The target was the bacterial UPF0213 protein Spro_0507.

Target sequence: MTEILPTWHLYMLRMPSGMLYTGITTDVTRRLAQHQAGKGAKALRGKGQLVLAFHCQAGDRSKALRLEYRVKQLSKTQKERLVSHPPLSLDYLLPDVAVKAG

Starting minibinder sequence: QSFSLSSLSSSERRRILERMRSYVRINLKALSMAARNRRKKERFLEQVVREAVRRFSENGFSEREILRLLISTVEKMNNPDKELFISVVRRRLQ

Here is the predicted structure of the unmutated complex.
């Protein structure tokens, strides 16, 4: 039996307050629609109109979870830089990947 | 120190514009899946336009350039809310 594993994406949502919410999903469009319908994360309920500000491929589930943790640790300034100057990948945020260039 | 899209390489400029197109497509598709109320759709689309202006002004586009690019981008899309999006953008161009 061959099983096709989905690709995970990391995304950030902009709230009307200007704050950014970080999450992971296999389907960014469907997840955003869930948030807009009030069926997403409890923390986002009643937060107004949520706009997708950032997304990128994050690989398998394990890698995506590691990236989510790292992105949530970033300062607001660092998250805003991802929005305005999106990199090709977020691999540089993972210590194991960053050390192998050498 | 101003930042301008014209000062970027051709590949960087293409990449940024493609990310803008993806941004519009995903937000509009999610809107079409989630919201039914015209007033709620308009409020969401106003935020989509605000975020695009905020983001691409930092990349060197003027607000009018961004608004015109949003219209040209969405006109090529097959989305049930494209005419509503265009109307929201045009109100800001006036």
């Amino acid at each position: 039996m061959t099983e096709i594993l989905p690709t995970w994406h990391l995304y950030m949502l902009r709230m009307p307050s200007g704050m950014l919410y970080t999450g992971i999903t296999t389907d960014v469009t469907r997840r955003l629609a869930q948030h807009q319908a009030g069926k997403g994360a409890k923390a986002l309920r009643g937060k107004g109109q949520l706009v997708l500000a950032f997304h990128c491929q994050a690989g398998d589930r394990s890698k995506a979870l590691r990236l989510e943790y790292r992105v949530k640790q970033l300062s607001k300034t660092q998250k805003e830089r991802l929005v305005s100057h999106p990199p090709l990948s977020l691999d540089y945020l993972l210590p194991d990947v960053a050390v192998k260039a050498g | 120190q101003s930042f301008s899209l014209s000062s970027l390489s051709s590949s960087e400029r293409r990449r940024i514009l493609e990310r803008m197109r993806s941004y519009v497509r995903i937000n509009l598709k999610a809107l079409s899946m989630a919201a039914r109320n015209r007033r709620k759709k308009e409020r969401f689309l106003e935020q989509v336009v605000r975020e695009a202006v905020r983001r691409f002004s930092e990349n060197g586009f003027s607000e009018r350039e961004i608004l015109r690019l949003l219209i040209s981008t969405v006109e090529k899309m097959n989305n049930p809310d494209k005419e509503l999006f265009i109307s929201v953008v045009r109100r800001r161009l006036q």

All structures and binding outcomes here are predictions from modelled interfaces, not measurements.

The first design carried S22->D and R36->W, and its predicted binding was stronger than that of the starting reference. D22 kept serine's hydrogen bond to target H55 and added close contact. Where R36 had made no steady contact, tryptophan's broad ring lay against target Q36 and Q49, and binder K40, F44 and Q47 gained hydrogen bonds to Q49. Both mutations were carried forward.

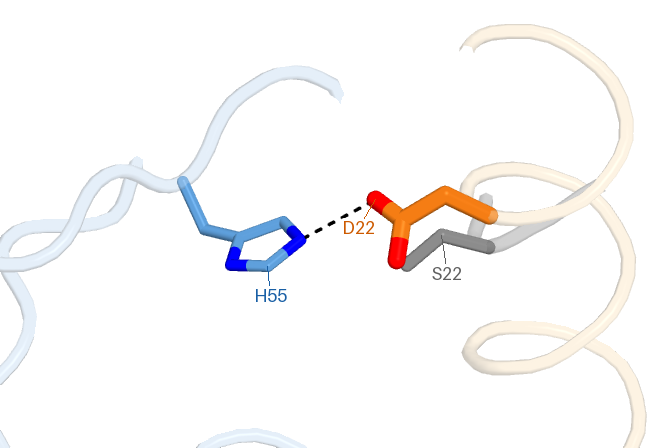
S22->D beside target H55, with the old side chain gray, the new one orange and target residues blue. Throughout, dashed lines are the polar contacts of just the one model drawn; the text counts only contacts that most of the models share.

After K29->R, A30->L and V48->A, the modelled interface was plausibly much less stable. R29 gained a salt bridge to target D27, and L30 extended its contacts from target L32 to T29 and A33. However, A48 nearly lost target V51, and binder N27 lost its hydrogen bond to the target L52 backbone. Crowding at 30 or a cavity at 48 may have been responsible. The reference stayed.

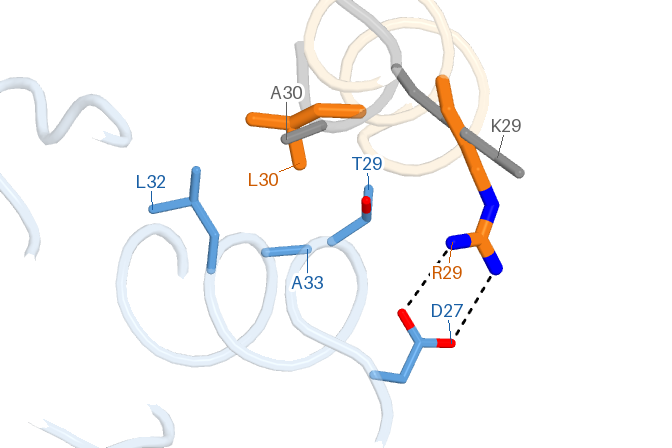
A30->L and K29->R with target D27, T29, L32 and A33.

F44->Q and E51->Q probably left the binder holding the target about as tightly, according to the prediction. Q44 gave up the ring's contact with target V51 but hydrogen-bonded to the target L50 backbone. Q51 replaced a salt bridge to target R14 with a hydrogen bond. These exchanges seemed to balance, and neither was kept.

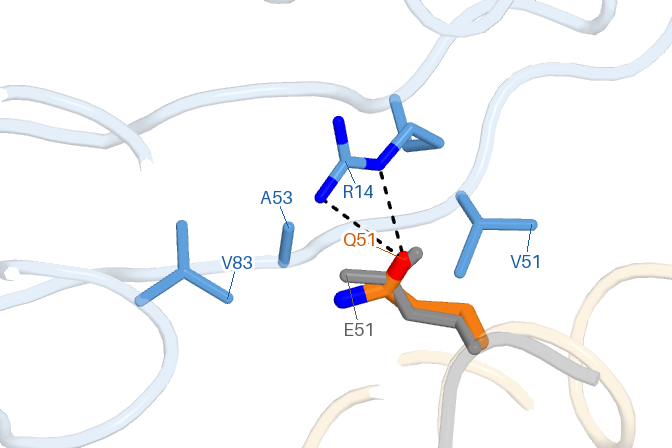
E51->Q with target R14, V51, A53 and V83.

As for Y23->I, M33->R and E51->Q, the binder was predicted to bind better. Y23 had touched target V51, whereas I23, in the first helix, settled against target L52 and F54, hydrophobic partners suited to isoleucine. R33 added target T29 to methionine's contact with A33. Q51 left target R14 to hydrogen-bond with the L52 backbone. No mutation was isolated, and all three entered the reference.

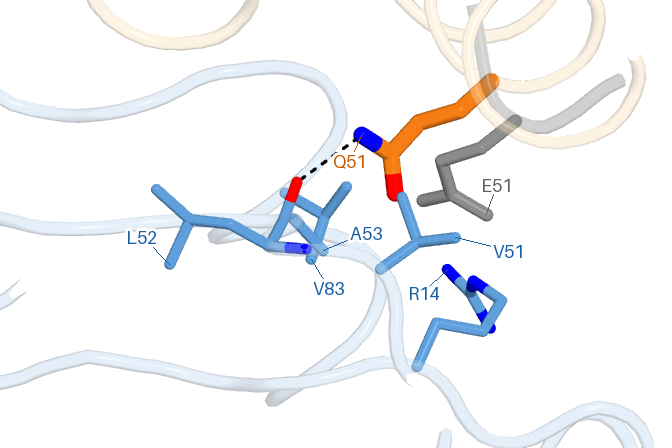
E51->Q with target R14, V51, L52 and A53.

In the I16->V and Q47->A design, the computed association was about as strong as in the reference. Neither residue at 16 touched the target steadily. A47 lost glutamine's hydrogen bond to target Q49 and most of its contact with V51, suggesting that these were dispensable. The reference was retained.

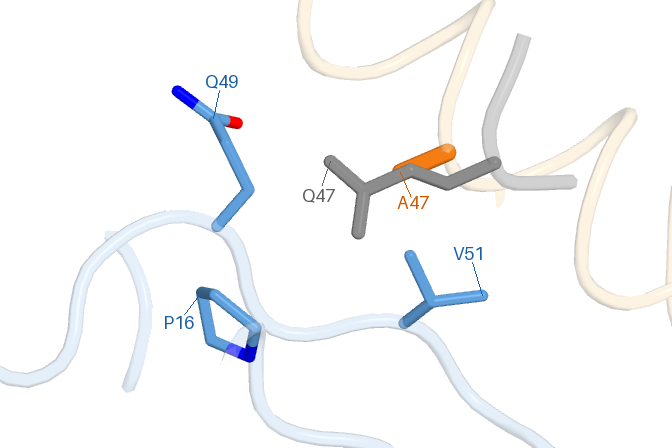
Q47->A with target P16, Q49 and V51.

The predicted effect of K40->R, Q51->M and R55->H on binding was roughly neutral. R40 preserved a backbone hydrogen bond to target Q49, which needed no particular side chain. M51 traded a hydrogen bond for nonpolar contact along target V51, L52 and A53. H55 moved from target S84 and P86 to V83 and hydrogen-bonded to R14. None was adopted.

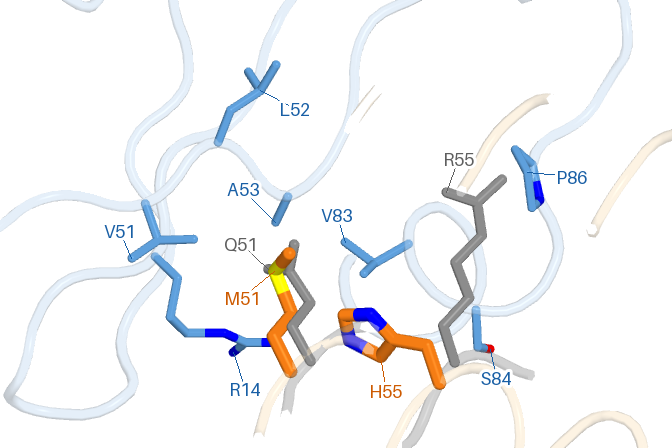
Q51->M and R55->H with target R14, V51, L52, A53, V83, S84 and P86.

With R15->A, R19->A and F44->E, predicted binding was far weaker than the reference's. A15 lost a hydrogen bond to the target P86 backbone and nearly all contact with L88, although A19 still touched P86. E44 hydrogen-bonded to target Q49 but left V51, while binder W36, K40 and Q47 lost interactions with Q49. Trimming the arginines or placing a charge near V51 could each have hurt. The design was discarded.

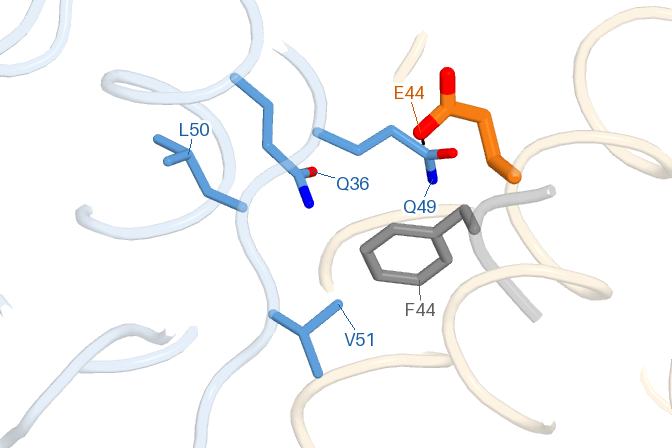
F44->E with target Q36, Q49, L50 and V51.

Following K29->R and E58->N, the modelled interface was plausibly about as stable as before. Both residues at 29 only grazed target T29. N58 lost glutamate's hydrogen bond to target S84, apparently at little cost. The reference was unchanged.

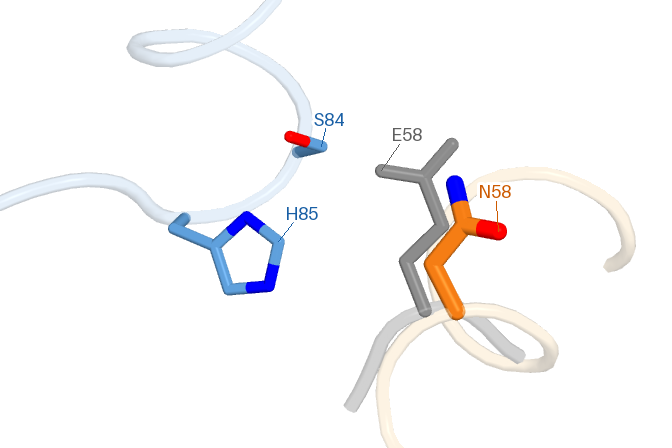
E58->N with target S84 and H85.

F44->Q, R55->Q and S87->E probably tightened the binder's predicted hold. Q44 again exchanged contact with target V51 for a hydrogen bond to the L50 backbone. Q55 left target S84 and P86, rested against V83 and hydrogen-bonded to the A53 backbone. Position 87 remained without steady contact. Glutamine's amide suits exposed backbone groups, and since F44->Q had appeared in a neutral design, Q55 was a plausible contributor. This became the reference.

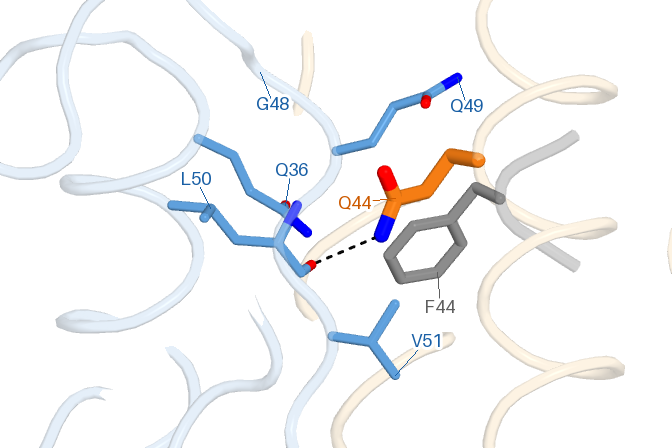
F44->Q with target Q36, G48, Q49, L50 and V51.

With L17->I, D22->S and E58->R, the binder was expected to bind about as well as before. Position 17 made no steady contact either way. D22 had by now drifted to the fringe of target H55, and serine restored the hydrogen bond. R58 retained contact with target S84 and added a backbone hydrogen bond to H85. The extra bonds brought no net benefit, and the reference stood.

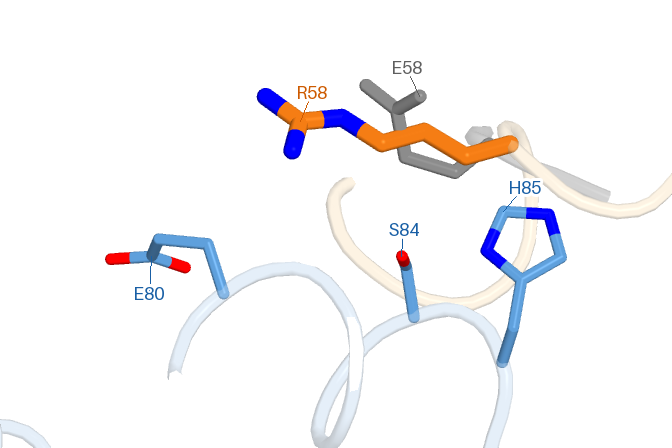
E58->R with target E80, S84 and H85.

For I23->K, K29->R and V48->T, the computed association was weaker than in the reference. K23 hydrogen-bonded to the target A53 backbone but lost F54, and binder Q55 lost its own bond to A53. T48 scarcely reached target V51, while position 29 remained marginal. Making two hydrophobic contacts more polar was the likely cost. The mutations were dropped.

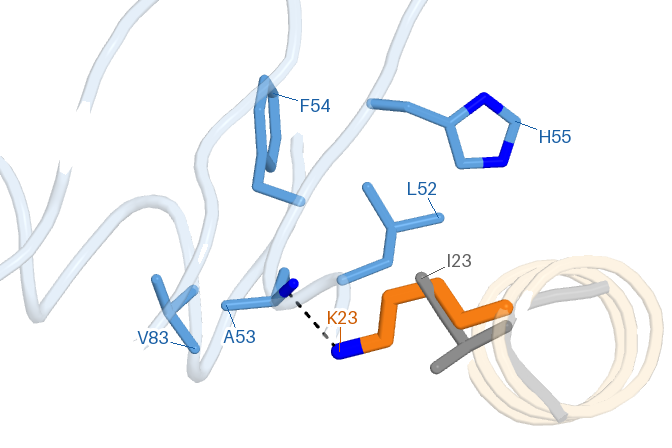
I23->K with target L52, A53, F54, H55 and V83.

R19->Q, K29->P and Q47->R had a strongly unfavorable predicted effect on binding. Q19 kept target P86, reached F54 and hydrogen-bonded to the H55 backbone. R47 added target P16 and a hydrogen bond to the Q49 backbone. Binder I23 lost target F54, but the contacts hardly explained so large a decline. P29, which only brushed target T29, may have strained the first helix, since proline lacks a backbone NH. The reference remained.

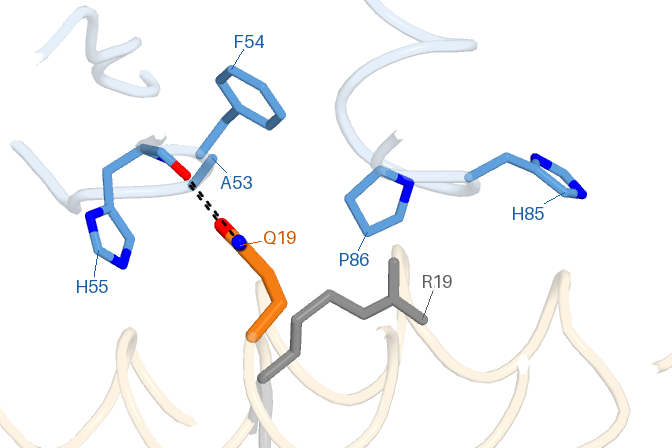
R19->Q with target A53, F54, H55, H85 and P86.

The design with S32->A, E46->R and N59->Q had predicted binding on par with the reference. Positions 32 and 46 had no steady target contact before or after, and the longer amide of Q59 preserved asparagine's hydrogen bond to the target S84 backbone. Nothing was carried forward.

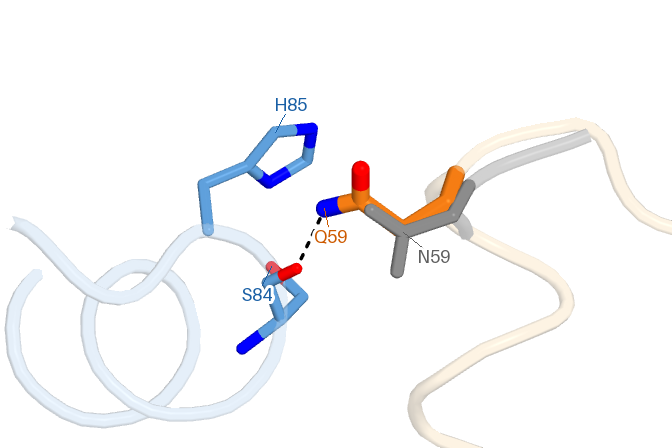
N59->Q with target S84 and H85.

After R33->M, Q44->F and Q51->E, the modelled interface was plausibly about as stable as the reference's. All three restored starting residues. M33 shifted from target R30 to A33, F44 regained target V51 in place of the bond to L50, and E51 recovered the salt bridge to target R14. This suggested that the earlier gains owed more to mutations left in place, such as I23 and Q55. The reference was kept.

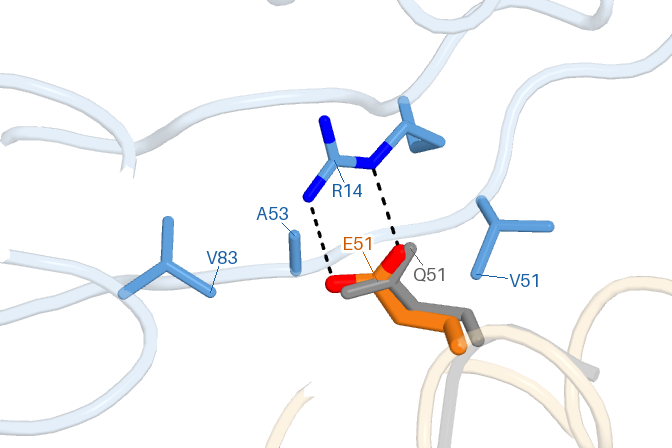
Q51->E with target R14, V51, A53 and V83.

I26->R, Q47->G and E58->D probably loosened the binder's predicted grip. I26 had nestled among target V28, T29, L52 and H55. Arginine hydrogen-bonded to T29 but lost V28, and its charge may have suited this partly hydrophobic patch poorly. G47 lost target Q49 and may have made the second helix more flexible, while D58 still touched target S84. The design was set aside.

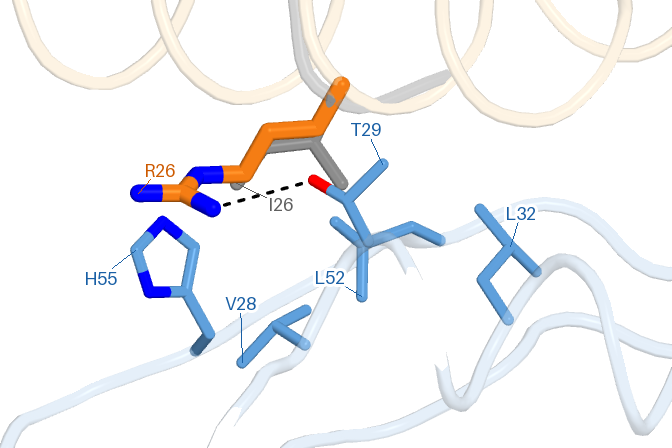
I26->R with target V28, T29, L32, L52 and H55.

As for R19->V, Q47->L and Q51->S, the binder was predicted to bind worse. V19 and L47 maintained contact with target P86 and Q49, respectively. S51 lost glutamine's hydrogen bond to target R14 and only skimmed V51 and A53. Because longer glutamate, glutamine and methionine had all been tolerated here, serine's short reach was a plausible cause. The reference stayed.

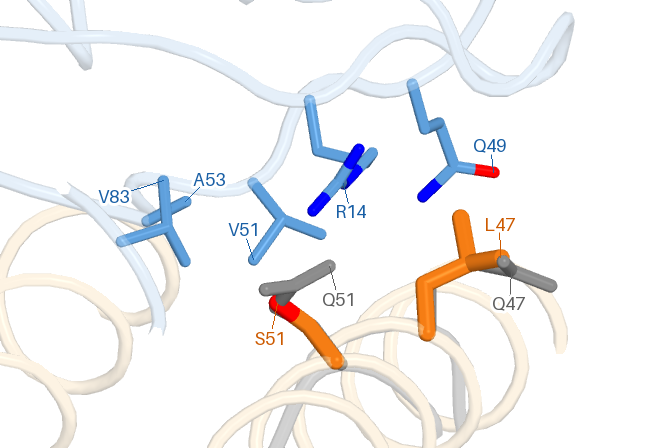
Q51->S and Q47->L with target R14, Q49, V51, A53 and V83.

The best design overall combined S22->D, Y23->I, M33->R, R36->W, F44->Q, E51->Q, R55->Q and S87->E. Its modelled interface was confident, and its predicted binding was far stronger than at the start.

Final sequence: QSFSLSSLSSSERRRILERMRDIVRINLKALSRAAWNRRKKERQLEQVVRQAVRQFSENGFSEREILRLLISTVEKMNNPDKELFIEVVRRRLQ

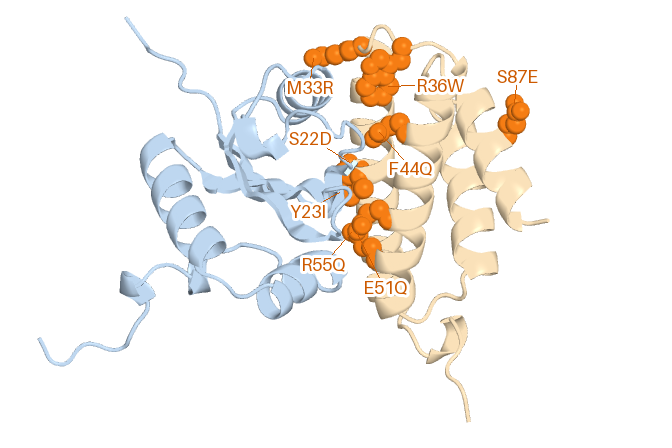
The final complex, with the target pale blue, the binder pale orange and side chains differing from the start as orange spheres.

Although mutations were always tested in groups, the predictions favored hydrophobic contact along the target's V51 to H55 strand and the neighboring helix. On the binder, this meant I23 against target L52 and F54, I26 near V28 and L52, a small A30 against L32 and A33, and V48 against V51. They also favored hydrogen bonds to the target backbone, from binder N27 to L52, Q55 to A53, and an amide at 59 to S84. Bulky W36 suited target Q36, binder position 44 accepted phenylalanine or glutamine, and position 51 seemed to need a long side chain, charged or not.

The predictions argued against positive charges at binder positions 23 and 26, a larger residue at 30, a smaller or polar one at 48, glutamate at 44, serine at 51, and proline or glycine within the helices. Binder R15 and R19, near target P86, appeared worth keeping, since every design replacing either had weaker predicted binding. Extra hydrogen bonds or salt bridges did not reliably help, especially when hydrophobic contact was lost alongside them.